# Editing a minibinder against a P4Ha_N domain-containing protein

The target was a P4Ha_N domain-containing protein from Rhabditida.

Target sequence: MIITVDKPLVQEDLTGAAIGLLRLQDTYRLDTKDLADGRIYNDQGNYTFTAGDCFEVGKAAYHDGDYYHTIMWMEEAKRRLEEEEVPTASISEILEYLSFSLYKQGNLKHALKFVEELYRIG

Starting minibinder: EREKKREEEILGREFERAIEFLIEFRERSESEEGRRLVRPLENIVEGAYSMLESARRDDIDIPVDDFKELRTFLFRFFPRRLRSPSEDRD

Nothing here was measured; every structure and outcome was a computed prediction.

## Trial 1: R36N + V38H + P40Y + P79M

With R36N + V38H + P40Y + P79M, predicted affinity fell far below that of the starting design, which remained our reference, the best design so far. In the binder's second helix, Arg36 had formed a hydrogen bond to target Gln11 and a salt bridge to target Glu56. The shorter, neutral asparagine made neither, plausibly part of the cost. Binder Tyr40 kept proline's contacts and added target Gly52, His38 still met target Leu9, and position 79 stayed unengaged.

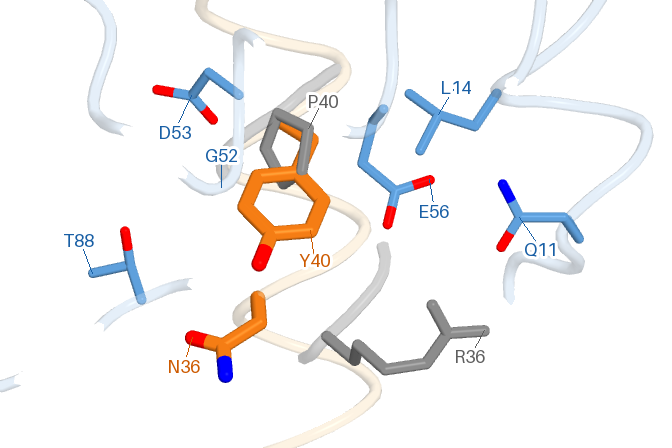
P40Y and R36N near target Gln11, Leu14, Asp53 and Glu56, with old side chains gray, new ones orange and target residues blue. In every panel, a dashed line is a polar contact in that particular model; the text follows the consensus of the predictions, so the two can differ.

## Trial 2: M51S + L52R + R57K + F67M

M51S + L52R + R57K + F67M scored far below the reference and was discarded. Binder Met51 had nestled among the target's Leu24, Tyr28, Leu30, Leu35 and Ile40, which a small, polar serine only grazed. In the third helix, Met67 lost phenylalanine's hold on target Leu24 and Tyr28, and the binder moved. Binder Arg52 stayed peripheral and Lys57 kept the salt bridge to target Asp43, so lost hydrophobic contact seemed the likelier cause.

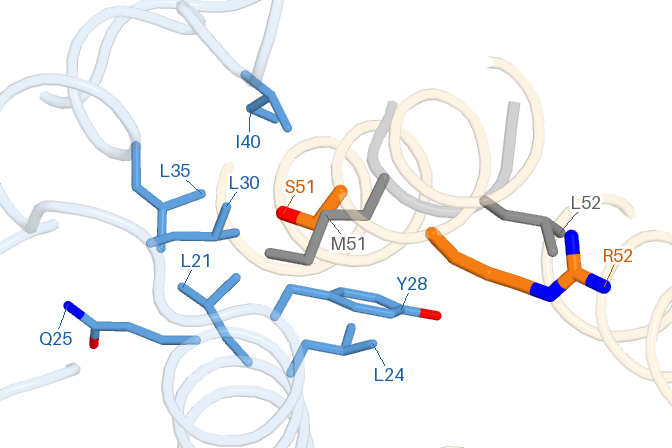
M51S and L52R beside target Leu24, Tyr28, Leu30, Leu35 and Ile40.

## Trial 3: L37K + F73N

Predicted binding was weaker with L37K + F73N, and the reference stood. Binder Leu37 had rested against the target's Leu9, Val10, Gln11 and Leu14, whereas lysine merely brushed Leu9. Next door, binder Arg36 lost its polar links. Binder Asn73 added a backbone hydrogen bond to target Gly16 but gave up an aromatic ring. Either edit could have been responsible.

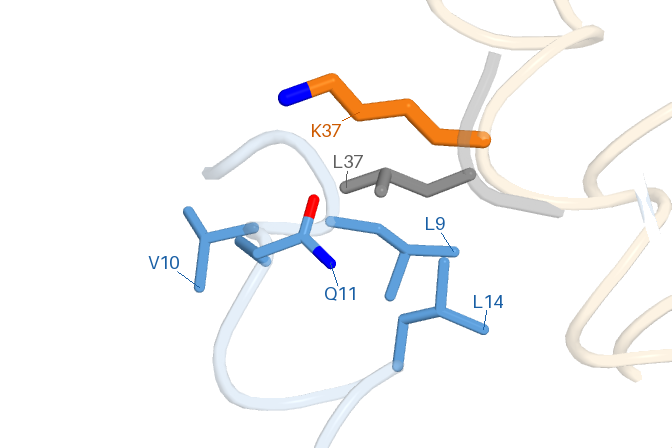
L37K beside target Leu9, Val10, Gln11 and Leu14.

## Trial 4: I44G + L70Y

I44G + L70Y was far inferior by the score and was dropped. Binder Ile44 had occupied a hydrophobic patch formed by target Ala17, Ala18, Leu21, Phe49 and Val57, while binder Leu70 lay against target Ala17 and Gly20. Glycine could have left a cavity and loosened the helix, and tyrosine could have crowded its site. With no reliable model of the complex, both ideas remained conjecture.

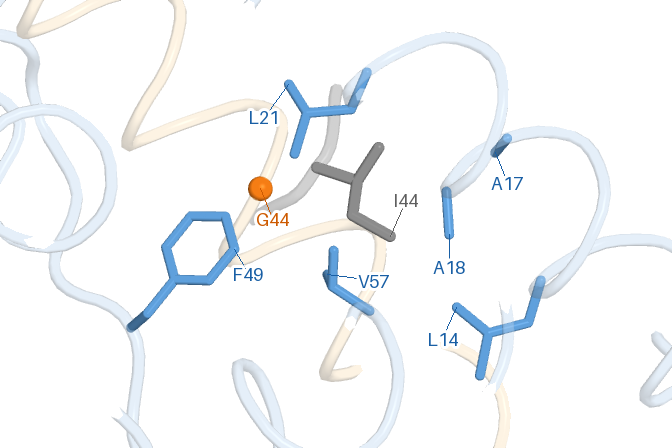
I44G laid onto the earlier design's pose, near target Ala17, Ala18, Leu21, Phe49 and Val57.

## Trial 5: P40F + D58R

Predicted affinity rose with P40F + D58R, and this design became the reference. Binder Phe40 kept proline's contacts with target Leu14, Asp53 and Glu56 and also reached Val57. Removing a proline may have steadied the helix too. Farther along, binder Asp58 had sat near another negative charge, target Asp43. Arginine turned that pairing into a salt bridge and leaned on target Tyr41. Both changes made chemical sense, but we could not divide the credit.

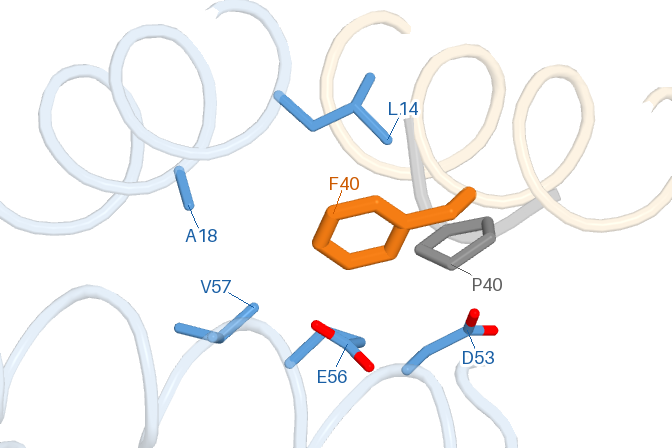
P40F among target Leu14, Ala18, Asp53, Glu56 and Val57.

## Trial 6: I44W + A48F

With I44W + A48F, predicted binding was much weaker, and we kept the reference. Binder Ile44 had fitted against target Ala17, Ala18 and Leu21, and Ala48, a turn away, had skimmed target Leu21 and Leu24. No trustworthy bound arrangement emerged for the variant. Perhaps these large rings needed more room than the target's helix allowed.

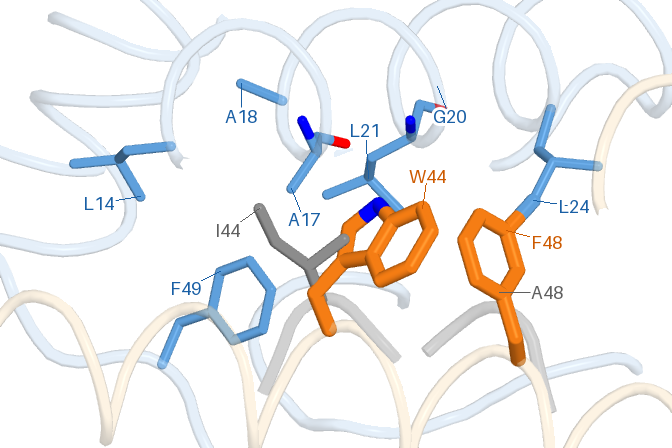
I44W and A48F near target Ala17, Ala18, Leu21 and Leu24.

## Trial 7: F40Y + R58Y + E69Q + L70R

F40Y + R58Y + E69Q + L70R scored far below the reference and went no further. Binder Tyr40 touched target Gly52 but no longer Val57. Binder Tyr58 hydrogen-bonded to target Asp43 without arginine's charge, and Gln69 gave up the salt bridge to target Arg23. Binder Arg70 lost leucine's contact with target Ala17, a small nonpolar partner with little to offer a charge. The binder also repositioned, making individual effects hard to separate.

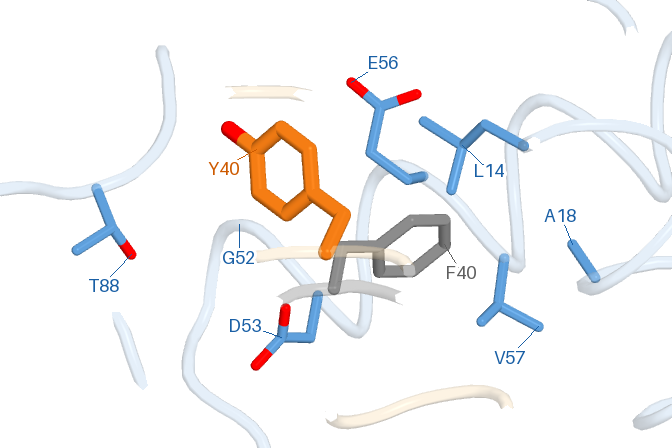
F40Y near target Leu14, Gly52, Asp53, Glu56 and Val57.

## Trial 8: S54V + F77H

S54V + F77H left predicted affinity about the same, so the reference was retained. Binder Val54 traded serine's hydrogen bond to target Asp43 for wider contact, including target Tyr41. Binder His77 kept phenylalanine's partners, target Leu9 and Asp13, while reaching Lys7 and hydrogen-bonding to Asp13. These exchanges may have balanced, or simply mattered little.

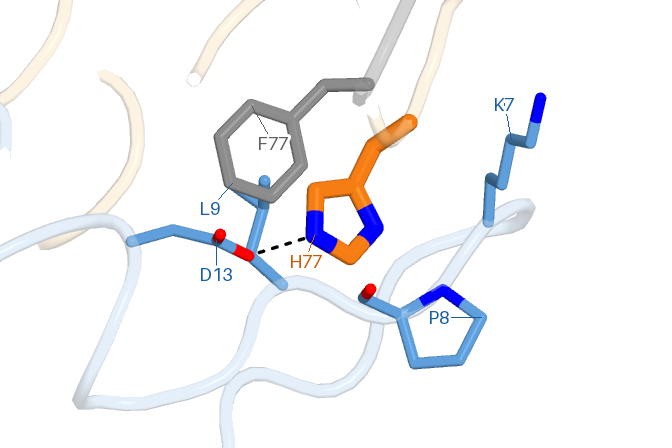
F77H beside target Lys7, Leu9 and Asp13.

## Trial 9: R57N + F77A

R57N + F77A scored level with the reference and was not adopted. Binder Asn57 lost arginine's salt bridge to target Asp43, and Ala77 kept target Asp13 but lost Leu9. Apparently neither the bridge nor the ring was essential, possibly because binder Arg58 also served target Asp43.

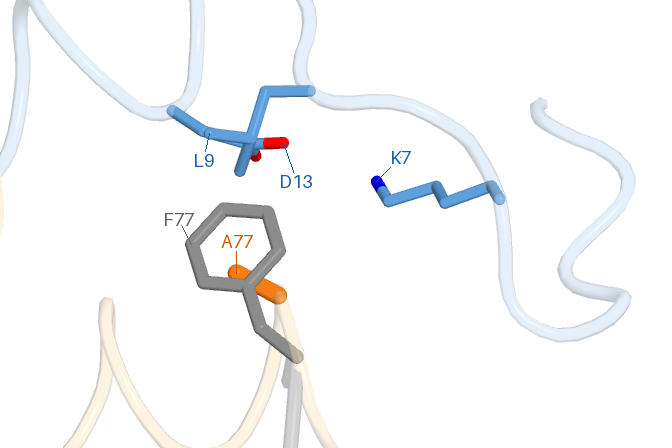
F77A near target Lys7, Leu9 and Asp13.

## Trial 10: L41K + D61S

Predicted affinity fell steeply with L41K + D61S, which was rejected. Binder Leu41 had pressed against target Leu14, and Asp61, in a binder loop, had shared a backbone hydrogen bond with target Tyr28. The variant could not be placed with confidence. Burying lysine's charge at a hydrophobic site was a reasonable suspect, although the loop edit could have contributed.

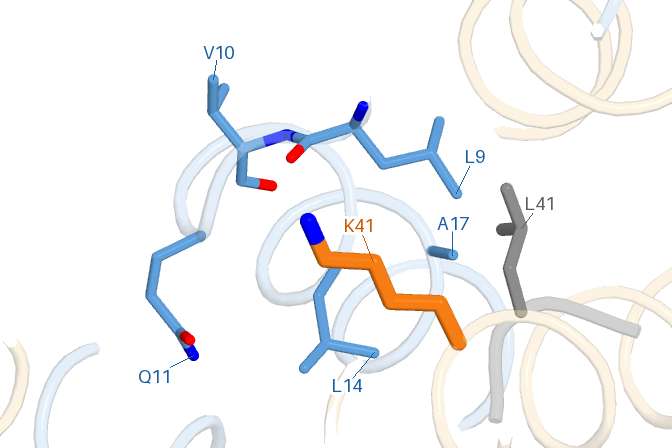
L41K near target Leu9, Leu14 and Ala17.

## Trial 11: L37K + E46K + S50L + P63A

With L37K + E46K + S50L + P63A, predicted affinity was higher, and we had a new reference. Binder Ser50 had only skimmed a target loop. Leucine settled along it, meeting Gly38, Arg39, Ile40, Asp43, Gln44, Gly45 and Tyr47. Binder Lys46 kept target Tyr47 and added a hydrogen bond to the backbone of target Asn46. Binder Ala63 exchanged proline's contacts with target Thr27 and Tyr28 for a backbone hydrogen bond to Tyr28.

This time binder Lys37 held on to target Leu9 and Leu14, so its effect seemed to depend on context. The binder also shifted, engaging the target's N-terminus through its first helix. Filling the space beside the loop was an attractive explanation, though no edit was isolated.

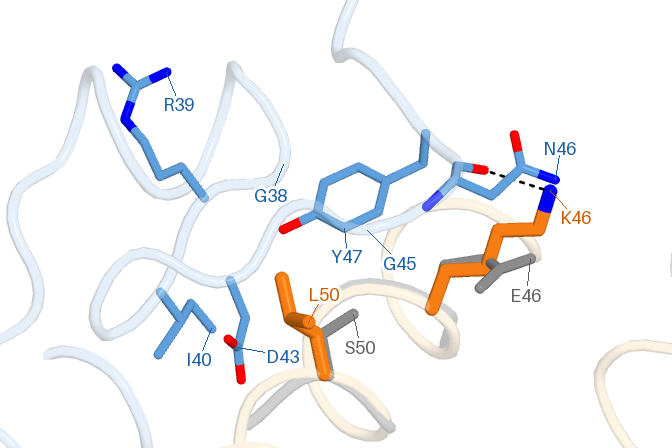
S50L and E46K against target Gly38, Arg39, Ile40, Asp43, Gly45, Asn46 and Tyr47.

## Trial 12: F25L + A63E

Predicted binding was essentially unchanged by F25L + A63E, and the reference stayed. Binder Phe25 had covered target Ile3 and Val5, while leucine only glanced off target Thr4, suggesting that the N-terminal contacts contributed little. Binder Glu63 preserved the hydrogen bond to target Tyr28, as a backbone interaction would allow.

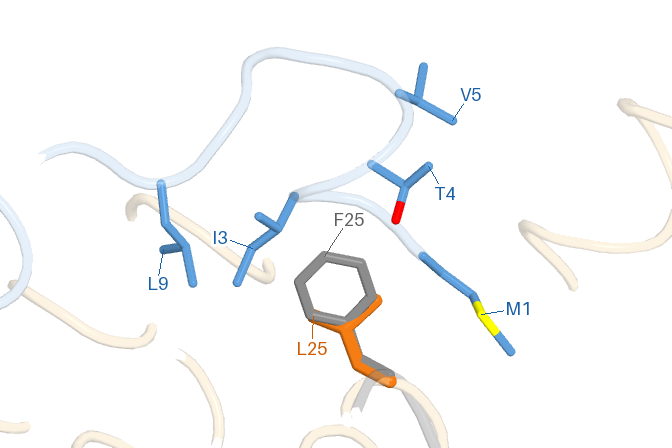
F25L near target Ile3, Thr4 and Val5.

## Trial 13: E69D + R81D

E69D + R81D was neither superior nor inferior by the score, and was left behind. Binder Asp69, though shorter than glutamate, still formed the salt bridge to target Arg23. Binder position 81 lay at the fringe of the target's N-terminus before and after, which probably explained why reversing its charge was tolerated.

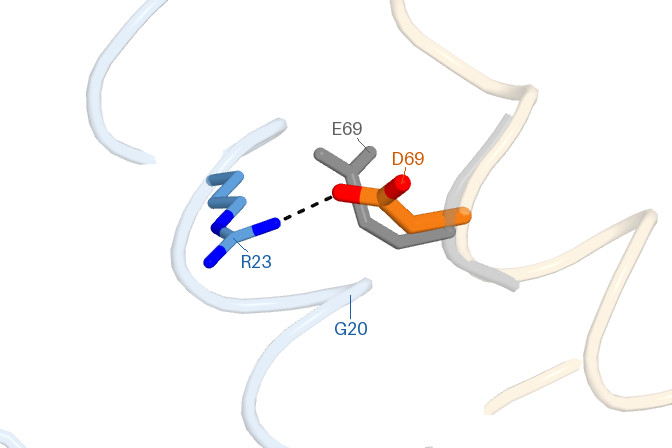
E69D beside target Gly20 and Arg23.

## Trial 14: L41M + A55T

Predicted affinity was lower for L41M + A55T, so the reference held. Binder Met41 retained leucine's contacts with target Leu9 and Leu14 and added Ala17. Binder Thr55 met target Tyr28, where alanine had only brushed target Tyr41. Some contacts slipped elsewhere, including binder Leu50 with target Arg39, but the contacts did not clearly explain the decline.

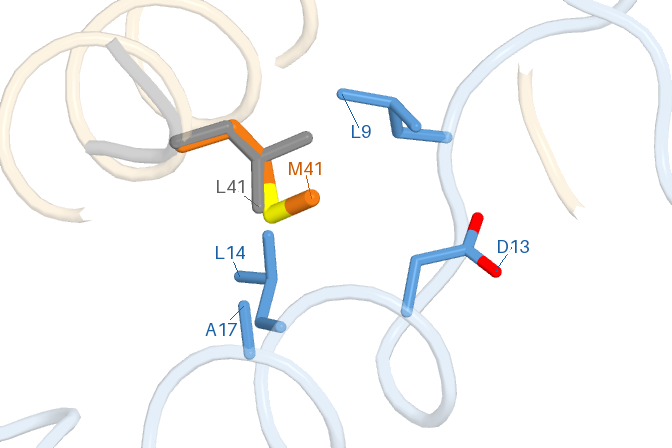
L41M among target Leu9, Asp13, Leu14 and Ala17.

## Trial 15: E24K + R58A

E24K + R58A scored about the same as the reference, which we kept. Binder Lys24 lost glutamate's contact with target Ile3. Binder Ala58 surrendered arginine's salt bridge to target Asp43 and its hydrogen bond to the backbone of target Tyr41. That suggested the earlier gain owed more to Phe40, or to removing the binder's repelling Asp58, than to arginine itself.

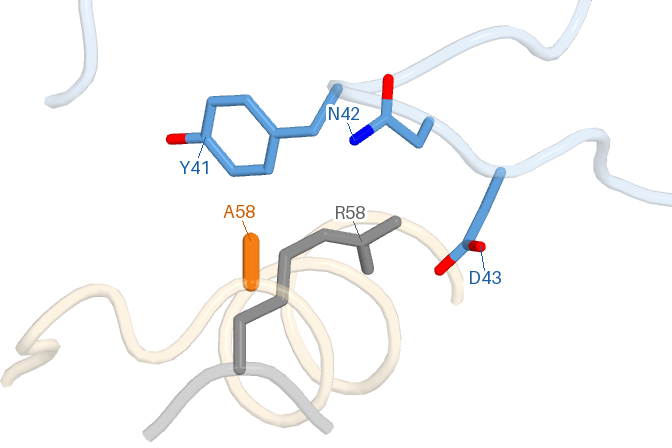
R58A near target Tyr41, Asn42 and Asp43.

## Trial 16: K37Q + F40Y + F67A + F73W

Predicted binding was far weaker with K37Q + F40Y + F67A + F73W, and the variant was set aside. Binder Tyr40 gained a hydrogen bond to the backbone of target Leu14 but lost Ala18 and Val57, hinting that its hydroxyl drew the ring away from these nonpolar partners. Binder Gln37 lost target Leu14, Ala67 scarcely reached target Leu24, and Trp73 swapped target Ala17 for Gly16. The erosion of hydrophobic contact at several sites probably added up.

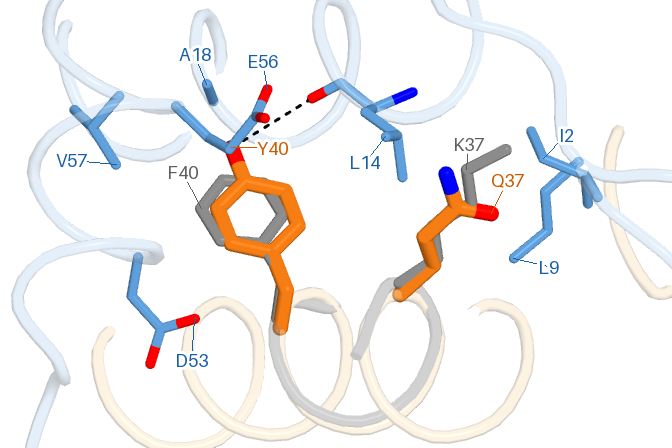
F40Y and K37Q near target Leu9, Leu14, Ala18, Asp53, Glu56 and Val57.

## Trial 17: F40G + N43D + E69N + F77L

With F40G + N43D + E69N + F77L, predicted affinity fell sharply, leaving the reference in place. Binder Gly40 all but vacated phenylalanine's site. Binder Asn43 had hydrogen-bonded to target Asp53 and the backbone of target Thr48; aspartate lost those bonds and put a like charge beside Asp53. Binder Asn69 lost target Arg23, while Leu77 traded target Lys7 for Leu9. The emptied site and the repulsion seemed the likeliest causes.

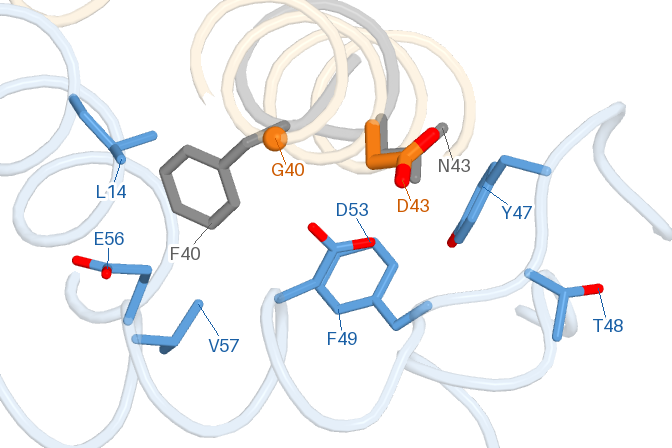
N43D and F40G near target Leu14, Thr48, Phe49, Asp53, Glu56 and Val57.

## What the predictions favored

The best design came from trial 11 and carried L37K + P40F + E46K + S50L + D58R + P63A. It scored far above the start, with a confidently modelled interface.

Final sequence: EREKKREEEILGREFERAIEFLIEFRERSESEEGRRKVRFLENIVKGAYLMLESARRRDIDIAVDDFKELRTFLFRFFPRRLRSPSEDRD

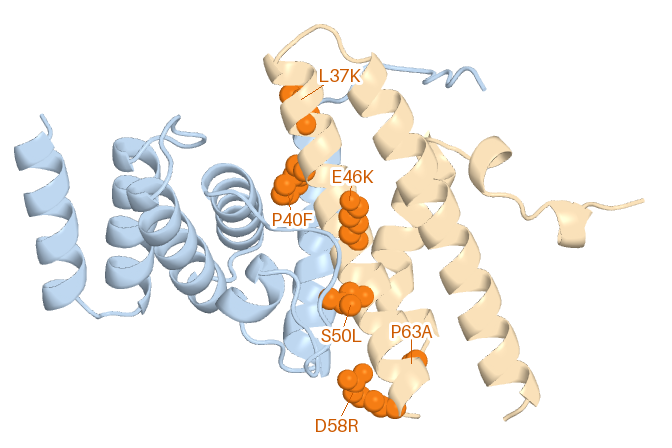
The whole final complex, with the target pale blue, the binder pale orange and side chains that differ from the start as orange spheres.

Because edits always came in groups, the lessons for single positions were inferences. Above all, the predictions favored a well-fitted hydrophobic face on the binder's second helix: Phe40 against target Leu14, Ala18 and Val57, Leu41 against target Leu9 and Leu14, and Ile44 against target Ala17, Leu21 and Phe49. Farther along, they favored Leu50 beside the target's loop and Met51 against target Tyr28 and Leu30. Binder Phe67, Leu70 and Phe73 extended this nonpolar surface.

Among polar residues, the predictions favored a neutral hydrogen-bonding Asn43 on the binder facing target Asp53, an acid at position 69 facing target Arg23, and no acid at position 58 near target Asp43. Binder positions 24, 25, 54, 57, 63, 77 and 81 tolerated change.

The choices to avoid, by these predictions, were tyrosine or glycine at binder position 40, glycine or tryptophan at 44, serine at 51, charge at 41 or 70, and aspartate at 43.